Designing a minibinder for Csm2

A tyrosine on a helix, flanked by glycines one turn before it and immediately after, marks this site on the CRISPR system Cms protein Csm2, from Planctomycetota. Every structure here is generated by a model, and every effect on binding is predicted from those structures, not measured.

Target sequence (possibly one domain of the protein): MSQPYRSGGSRGGGPPHGGSRPGGPPTPRPANPANSLFDVTKPDAELYDDLAEKQADVFVSDKIASSQLRRFFSEIKDLYRRFNSLTKANSTGDDEAIYKSHIEPQFRMMRSKIAYTVGRASNVKVPYAFADFLSLGISKVRSAKDFRRFVLHFEAVVGFMYGKDALSK

Starting binder, 69 residues: QHFNSEERNIIEFVRLMLPDEQAEAFVEALERGSRSGRSALEVLKRFLAEHGSDKPAIYFRAFFRRVRR

Here is the predicted structure of the unmutated complex.
Amino acid sequence: MSQPYRSGGSRGGGPPHGGSRPGGPPTPRPANPANSLFDVTKPDAELYDDLAEKQADVFVSDKIASSQLRRFFSEIKDLYRRFNSLTKANSTGDDEAIYKSHIEPQFRMMRSKIAYTVGRASNVKVPYAFADFLSLGISKVRSAKDFRRFVLHFEAVVGFMYGKDALSK
Amino acid sequence: QHFNSEERNIIEFVRLMLPDEQAEAFVEALERGSRSGRSALEVLKRFLAEHGSDKPAIYFRAFFRRVRR
Repeated sequence: MSQPYRSGGSRGGGPPHGGSRPGGPPTPRPANPANSLFDVTKPDAELYDDLAEKQADVFVSDKIASSQLRRFFSEIKDLYRRFNSLTKANSTGDDEAIYKSHIEPQFRMMRSKIAYTVGRASNVKVPYAFADFLSLGISKVRSAKDFRRFVLHFEAVVGFMYGKDALSK
Repeated sequence: QHFNSEERNIIEFVRLMLPDEQAEAFVEALERGSRSGRSALEVLKRFLAEHGSDKPAIYFRAFFRRVRR
């Protein structure tokens, strides 16, 4: 989970202070690696079973609201559907090129969306453990192969979450 | 018809994973099953057997394995 750094860089010419910051902006939280068990070096059987179940167990102590889970999971599923559609239409079969050009930018942009959601007060909370799972998981994906495996891992995680009642209402 | 918390949880899961048409069909099957005293898990298992020609998707397998524990 990445937050914009406060630095004296190119933003230094902005307004003196765009409105009051009486408590200042939210302090960036370092992502906790313990919250993301996804590991591209593990076999598929572990990713979609033991690791996914353990990942769902991480979420039990501070449950994500089902509406926020649906928001993030559906967006990733939409990317996956788009990826599969593009790869079927491409007679050359270069999945990596398709991933890099059509999927990866939007997939990585989800890290910013997650950080924005966590950094602002809202009626519906996104727990830090879930935010870390997504942000760190996305950062571990470096190829079309890893993207597919992450999506399937996340599907299994959601299955275990619903079976474990790891969601809040 | 009112659904209990377990039924609502499974409806949410099905709506998340399946296309809207299939999810609606499941909700209708659950309404009938609930009136007949069937559990939501039983209704879901029967629904997938009737409407699936493939092995259950990873997320359904994960769900069923966890509820058994």

That tyrosine is the target's Tyr162, and the glycines, which leave room for an approaching helix, are Gly159 and Gly163. The binder meets them with helix 1 (including positions 5 to 17) and helix 4 (including 58 to 67). All swaps are in the binder, and each candidate is made from and compared with the running best, initially the starting design.

1. Problem: What happens with leucine in place of Glu6, histidine in place of Asn9 and glutamine in place of Arg69? Solution: Computed binding drops sharply, and no reliable pose emerges. Glu6 had no steady contact, Asn9 hydrogen-bonded to the backbone of target Tyr162, and Arg69, in the closing loop, paired with target Glu53. Neutral glutamine cannot form that salt bridge, but blame cannot be assigned to one swap.

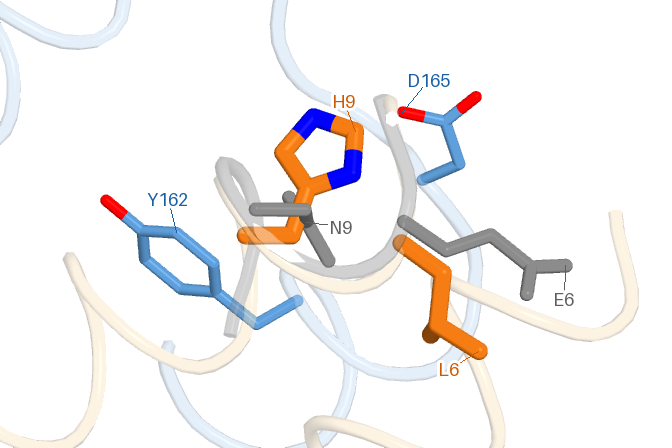
Histidine 9 and leucine 6, laid onto the earlier pose near Tyr162 and Asp165, with old side chains gray, new ones orange and target residues blue. Throughout, dashed lines are the polar contacts of just the one model drawn; some don't hold up in repeat predictions, and the text doesn't count them.

2. Problem: How does helix 4 take valine in place of Ile58, asparagine in place of Tyr59 and methionine in place of Ala62? Solution: The candidate is predicted to bind far worse, with no dependable placement. Ile58 rested on the target's Tyr48, Leu152 and Ala156, and Tyr59 on its Glu155. Ala62 fitted against target Ala156, Gly159 and Phe160, where methionine may be too long.

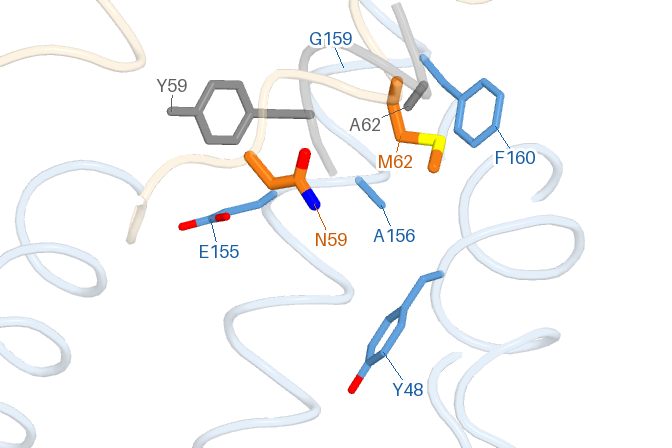
Methionine 62 and asparagine 59 with target Tyr48, Glu155, Ala156, Gly159 and Phe160.

3. Problem: What about leucine in place of both Phe13 and Met17? Solution: Computed binding goes far down. Both positions lose target Val158, the pose shifts, and binder Ile58 leaves target Leu152 and Ala156. New hydrogen bonds form elsewhere, but leucine apparently lacks the reach of the original side chains.

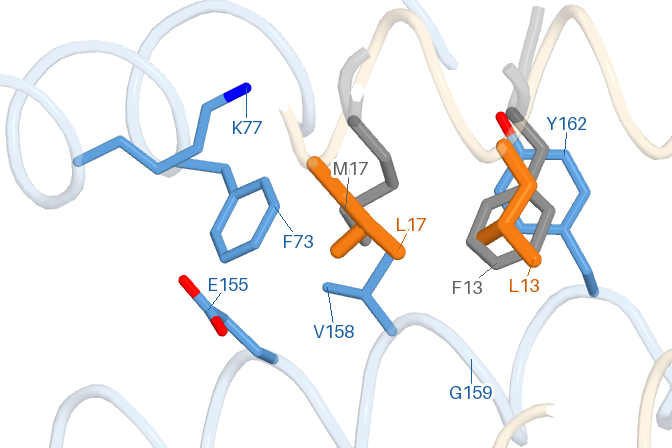
Leucines 13 and 17 with target Phe73, Val158, Gly159 and Tyr162.

4. Problem: Suppose we put valine in place of Leu16, threonine in place of Tyr59 and tyrosine in place of Phe63? Solution: The set is predicted to be very damaging. Positions 59 and 63 keep their partners, but the shorter Val16 loses target Arg70 while gaining a backbone hydrogen bond to target Lys77. The pose moves, weakening the hydrophobic packing of binder Phe13 and Ile58.

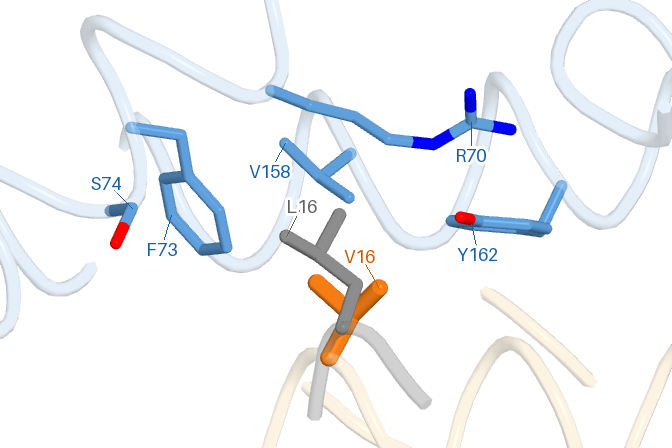
Valine 16 with target Arg70, Phe73 and Tyr162.

5. Problem: What follows from tyrosine in place of Ala62 and asparagine in place of Val67? Solution: Predicted binding is much worse, and the model cannot settle on a pose. Ala62 lay against target Gly159, and Val67 against target Gly163. A bulky ring could prop the helices apart, while asparagine brings a polar group to a close nonpolar contact.

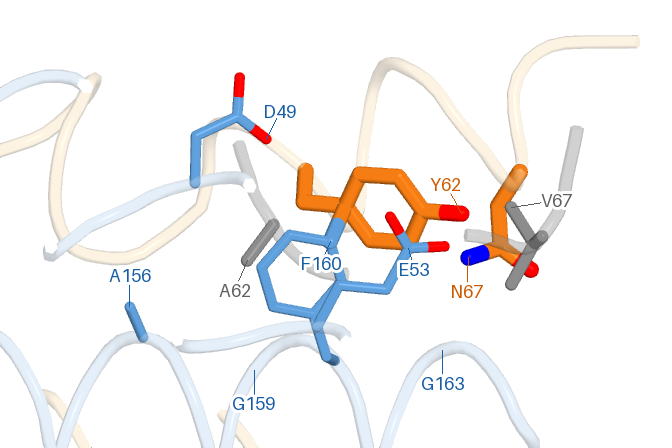
Tyrosine 62 and asparagine 67 with target Ala156, Gly159, Phe160 and Gly163.

6. Problem: Where do aspartate in place of Glu12, isoleucine in place of Phe13 and threonine in place of Arg66 leave us? Solution: Computed binding falls steeply. Asp12 trades the target's Ser66, Tyr162 and Lys169 for a salt bridge with its Arg70. Thr66 keeps its packing but cannot pair with target Glu53 and Asp57. Ile13 loses target Val158 and Gly159, again suggesting that the flat ring fits better.

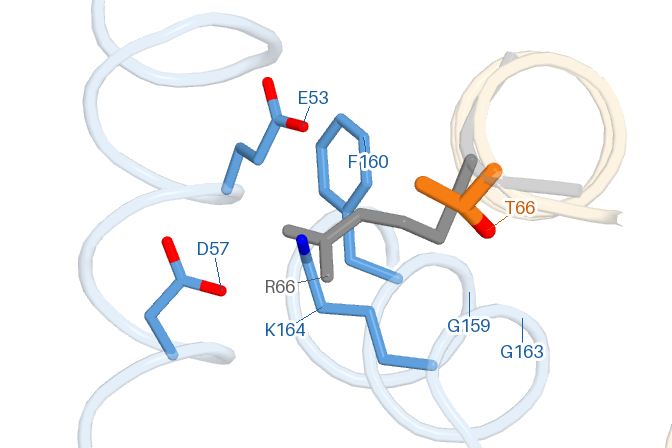
Threonine 66 with target Glu53, Asp57, Phe160 and Lys164.

7. Problem: What do we get with aspartate in place of Tyr59, valine in place of Ala62 and threonine in place of Arg69? Solution: A far worse predicted binder, without a trustworthy pose. Aspartate puts negative charge where tyrosine touched target Glu155, valine adds bulk at a snug spot, and threonine cannot salt-bridge to target Glu53. Any of these could contribute.

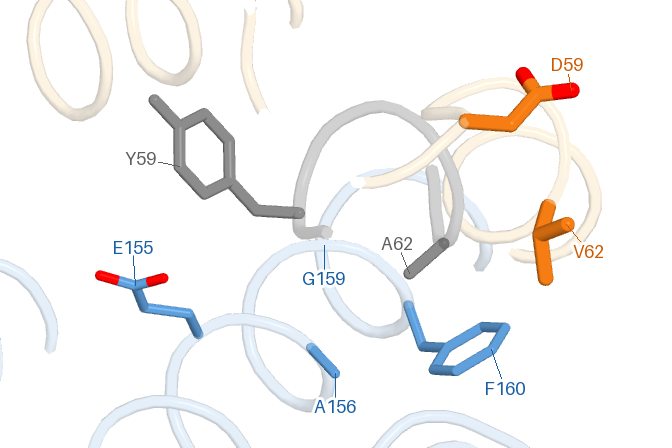
Valine 62 and aspartate 59, laid onto the earlier pose near target Glu155, Ala156 and Gly159.

8. Problem: And methionine in place of Ile58 with valine in place of Ala62? Solution: Computed binding again goes far down, and the placement is uncertain. Both swaps stay hydrophobic, so shape is the likely issue where these positions meet around target Ala156. Valine's branch also suits a helix less than alanine's methyl group does.

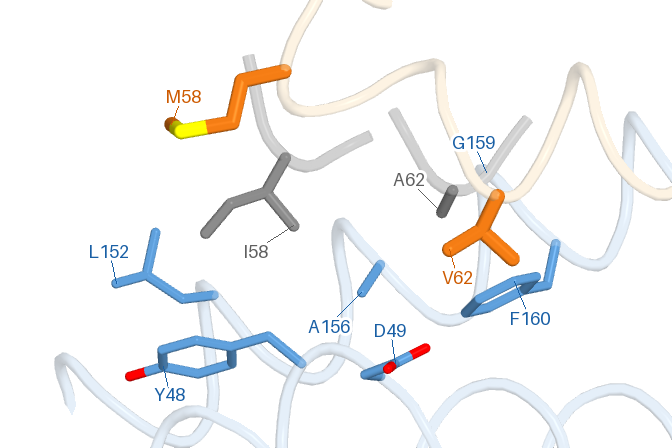
Valine 62 and methionine 58, laid onto the earlier pose near target Tyr48, Leu152, Ala156 and Phe160.

9. Problem: How does the binder fare with valine in place of both Glu12 and Leu16, and tyrosine in place of Arg65? Solution: It is predicted to bind much worse, and no convincing complex forms. The swaps remove charges that paired with target Lys169 and Asp49. They also shorten the leucine that spanned the target's Arg70, Phe73 and Tyr162.

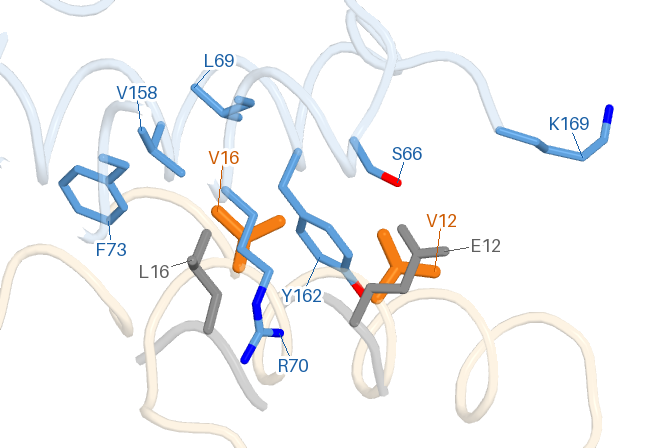
Valines 12 and 16 with target Arg70, Phe73, Tyr162 and Lys169.

10. Problem: What comes of lysine in place of Glu12, proline in place of Ala62 and leucine in place of Phe63? Solution: The prediction is heavy damage, with no clear pose. Lysine reverses the charge facing target Lys169, and proline tends to break a helix. Leucine removes the ring that covered the target's Gly159, Tyr162 and Gly163.

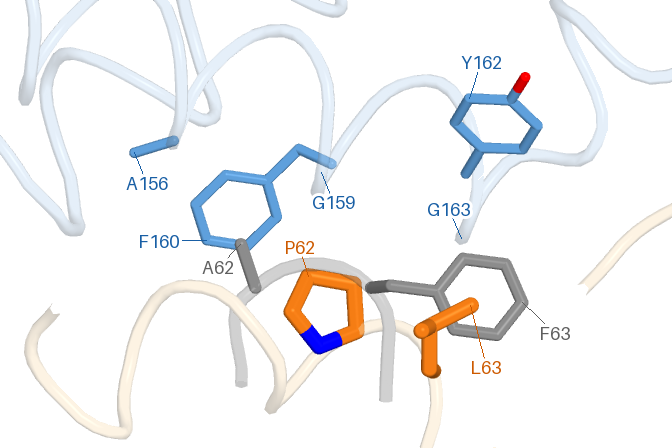
Proline 62 and leucine 63 with target Gly159, Phe160, Tyr162 and Gly163.

11. Problem: What of histidine in place of Asn9, asparagine in place of Arg61 and alanine in place of Arg66? Solution: Computed binding goes up, and this becomes the running best. His9 keeps the backbone hydrogen bond to target Tyr162 and adds packing on target Asp165 and Ala166. Ala66 still touches the target's Phe160, Gly163 and Lys164; it gives up salt bridges but no longer puts positive charge beside that lysine. Position 61 has no steady contact either way, and binder Glu12 now pairs with target Arg70. The swaps share the credit.

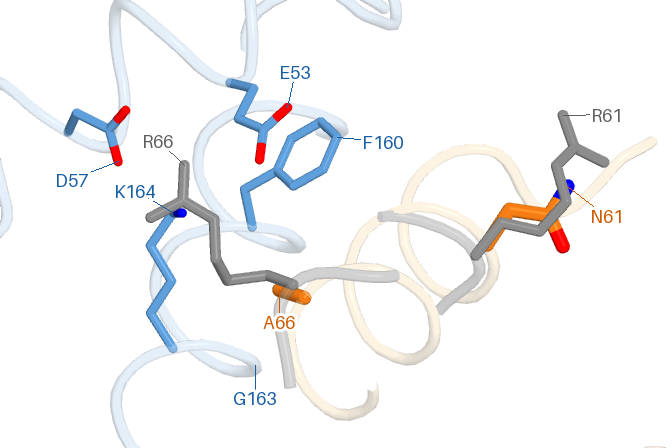
Alanine 66 and asparagine 61 with target Glu53, Asp57, Phe160 and Lys164.

12. Problem: How about alanine in place of Met17, leucine in place of Phe63 and tyrosine in place of Arg65? Solution: Predicted binding is far worse, and the pose becomes unreliable. Alanine is probably too short to reach target Phe73 and Val158 as methionine did. The ring over the target's glycines goes too, as does the charge facing its Asp49.

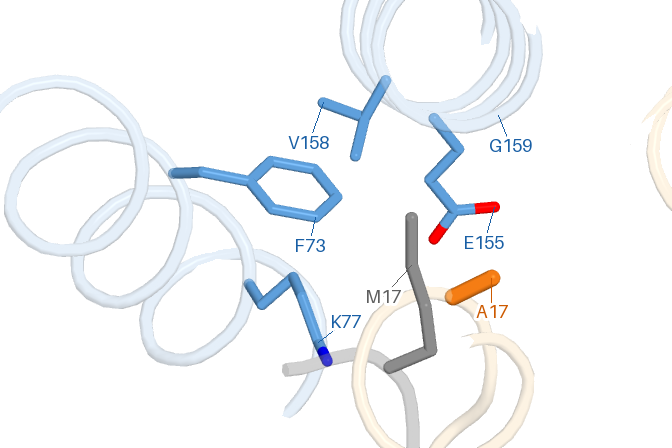
Alanine 17 with target Phe73, Glu155 and Val158.

13. Problem: What is the effect of proline in place of Ser5 and threonine in place of Ile58? Solution: Computed binding goes down a long way. Position 5 has no steady contact before or after, whereas the smaller, polar Thr58 lets go of the target's Tyr48, Leu152 and Ala156. That loss is the likelier cause, although proline could disturb helix 1.

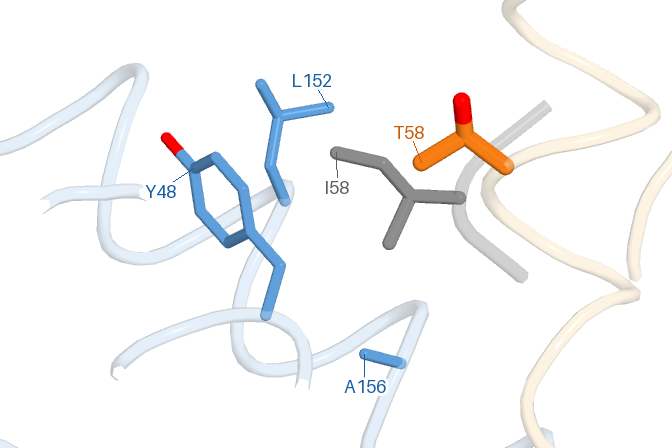
Threonine 58 with target Tyr48, Leu152 and Ala156.

14. Problem: What if we put asparagine in place of His9, arginine in place of Ser34 and arginine in place of Ala66? Solution: The combination is predicted to be severely damaging, leaving no credible pose. Ser34, on helix 2, had no steady contact. The other swaps restore starting residues, which supports the histidine and alanine pair, though the contacts do not explain why the pose vanishes.

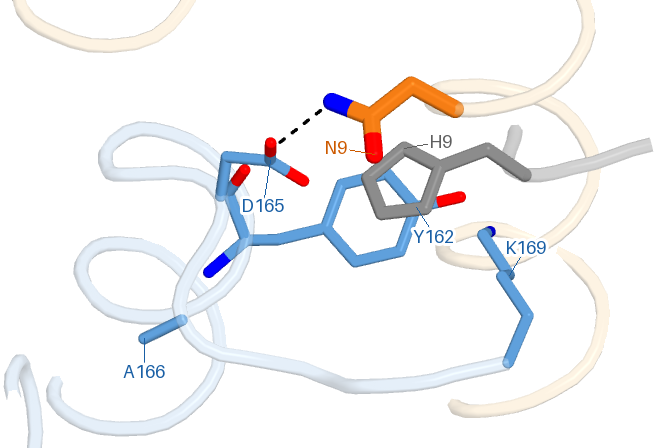
Asparagine 9 with target Tyr162, Asp165 and Ala166.

15. Problem: How do lysine in place of Leu16 and tyrosine in place of Phe63 perform? Solution: The candidate is expected to bind much worse and finds no firm placement. Lysine brings positive charge to a largely hydrophobic contact beside target Arg70. Tyrosine adds a hydroxyl that may be hard to accommodate near the target's glycines.

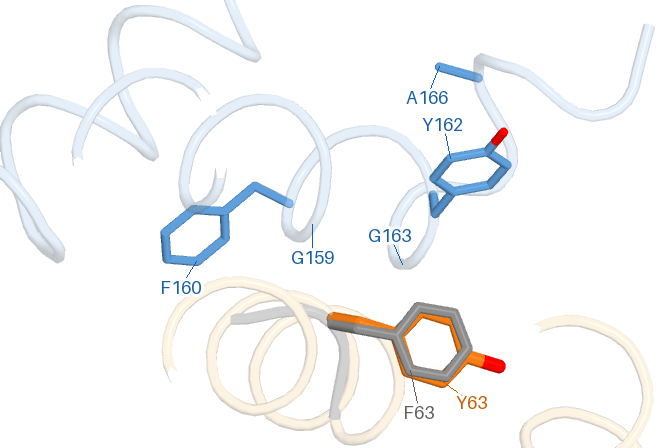
Tyrosine 63 with target Gly159, Tyr162 and Gly163.

16. Problem: What happens with methionine in place of both Leu16 and Phe63? Solution: Computed binding falls sharply. Met16 keeps its partners and adds target Leu69 and Lys77, but Met63 retains only target Tyr162, uncovering both glycines. Binder Glu12 also loses target Arg70. A flexible chain seems a poor substitute for the ring.

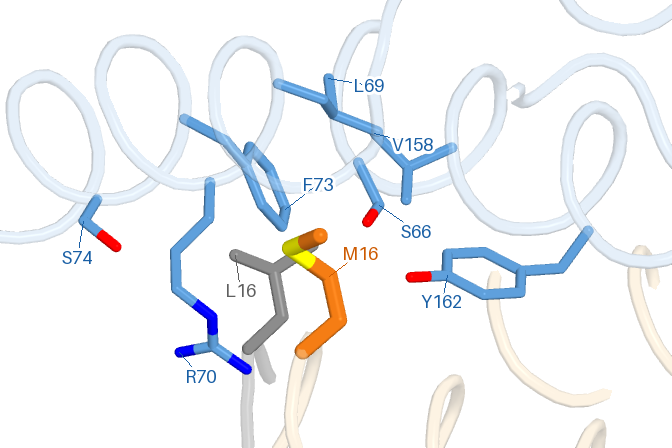
Methionine 16 with target Leu69, Arg70, Phe73 and Tyr162.

17. Problem: What about phenylalanine in place of His9 and arginine in place of Ala66? Solution: This pair is predicted to bind far worse. Phe9 has no polar side-chain group for the hydrogen bond and touches only target Tyr162. Arg66 meets only target Gly163, without regaining its old salt bridges. The pose shifts, pulling binder Ile58 off target Leu152 and Ala156.

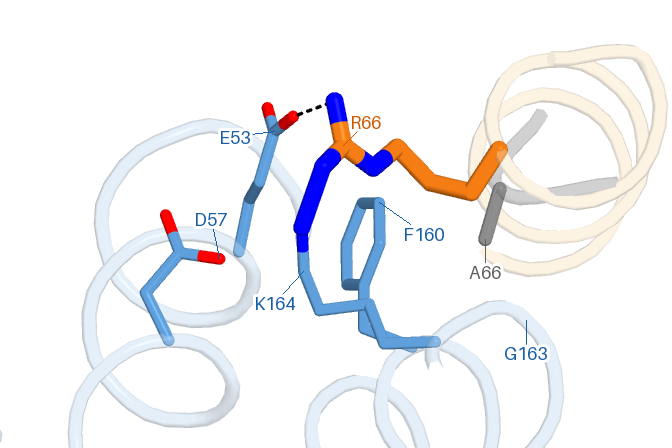
Arginine 66 with target Glu53, Asp57, Gly163 and Lys164.

18. Problem: What results from leucine in place of Glu6 and glycine in place of Tyr59? Solution: The pair is predicted to be advantageous and is carried forward. Leu6 gives a previously idle position packing on target Ala166 and Lys169, and binder His9 now reaches that lysine too. Gly59 only grazes the target's Glu155, Ala156 and Gly159, and binder Met17 loses target Val158. The added packing may explain the gain, but neither swap is isolated.

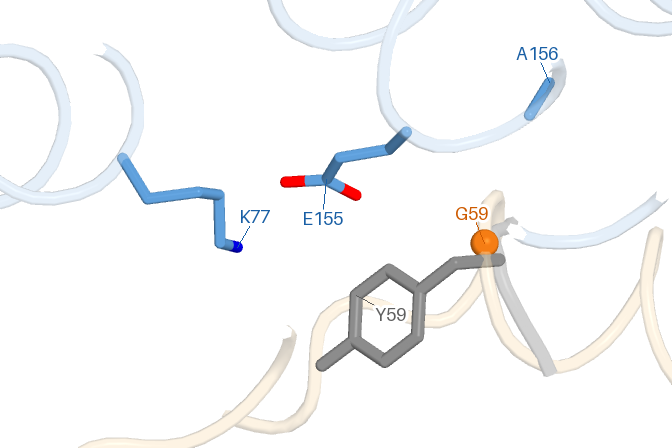
Glycine 59 with target Lys77, Glu155 and Ala156.

Candidate 18 is the best overall, with a confidently modelled interface and far better predicted binding than the start. It carries Leu6, His9, Gly59, Asn61 and Ala66. Leu6 and His9 also appeared in candidate 1, so a poor combination need not condemn each of its swaps.

Final sequence: QHFNSLERHIIEFVRLMLPDEQAEAFVEALERGSRSGRSALEVLKRFLAEHGSDKPAIGFNAFFRAVRR

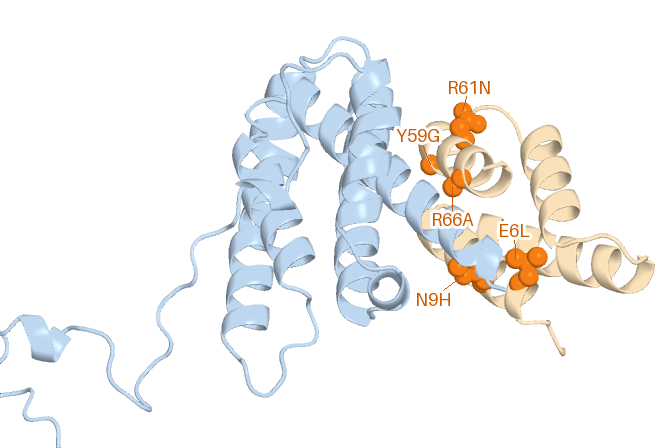
The final complex, with the target pale blue, the binder pale orange and side chains that differ from the start as orange spheres.

What does this target want? The predictions favor binder phenylalanines at 13 and 63, lying over target Tyr162 and its neighboring glycines, and small alanines at 62 and 66, where helix 4 comes close. They favor hydrophobic Leu16 and Met17 against target Phe73, and Ile58 against target Tyr48, Leu152 and Ala156. At one edge, binder His9 supplies both a hydrogen bond and packing, with Leu6 alongside. Binder Glu12, Arg65 and Arg69 complement the target's Arg70, Asp49 and Glu53, respectively.

Because swaps always came in groups, the cautions are inferences. The predictions disfavor bulk or proline at binder position 62, replacing either central phenylalanine, a small polar residue at 58, and shortening or charging the side chain at 16.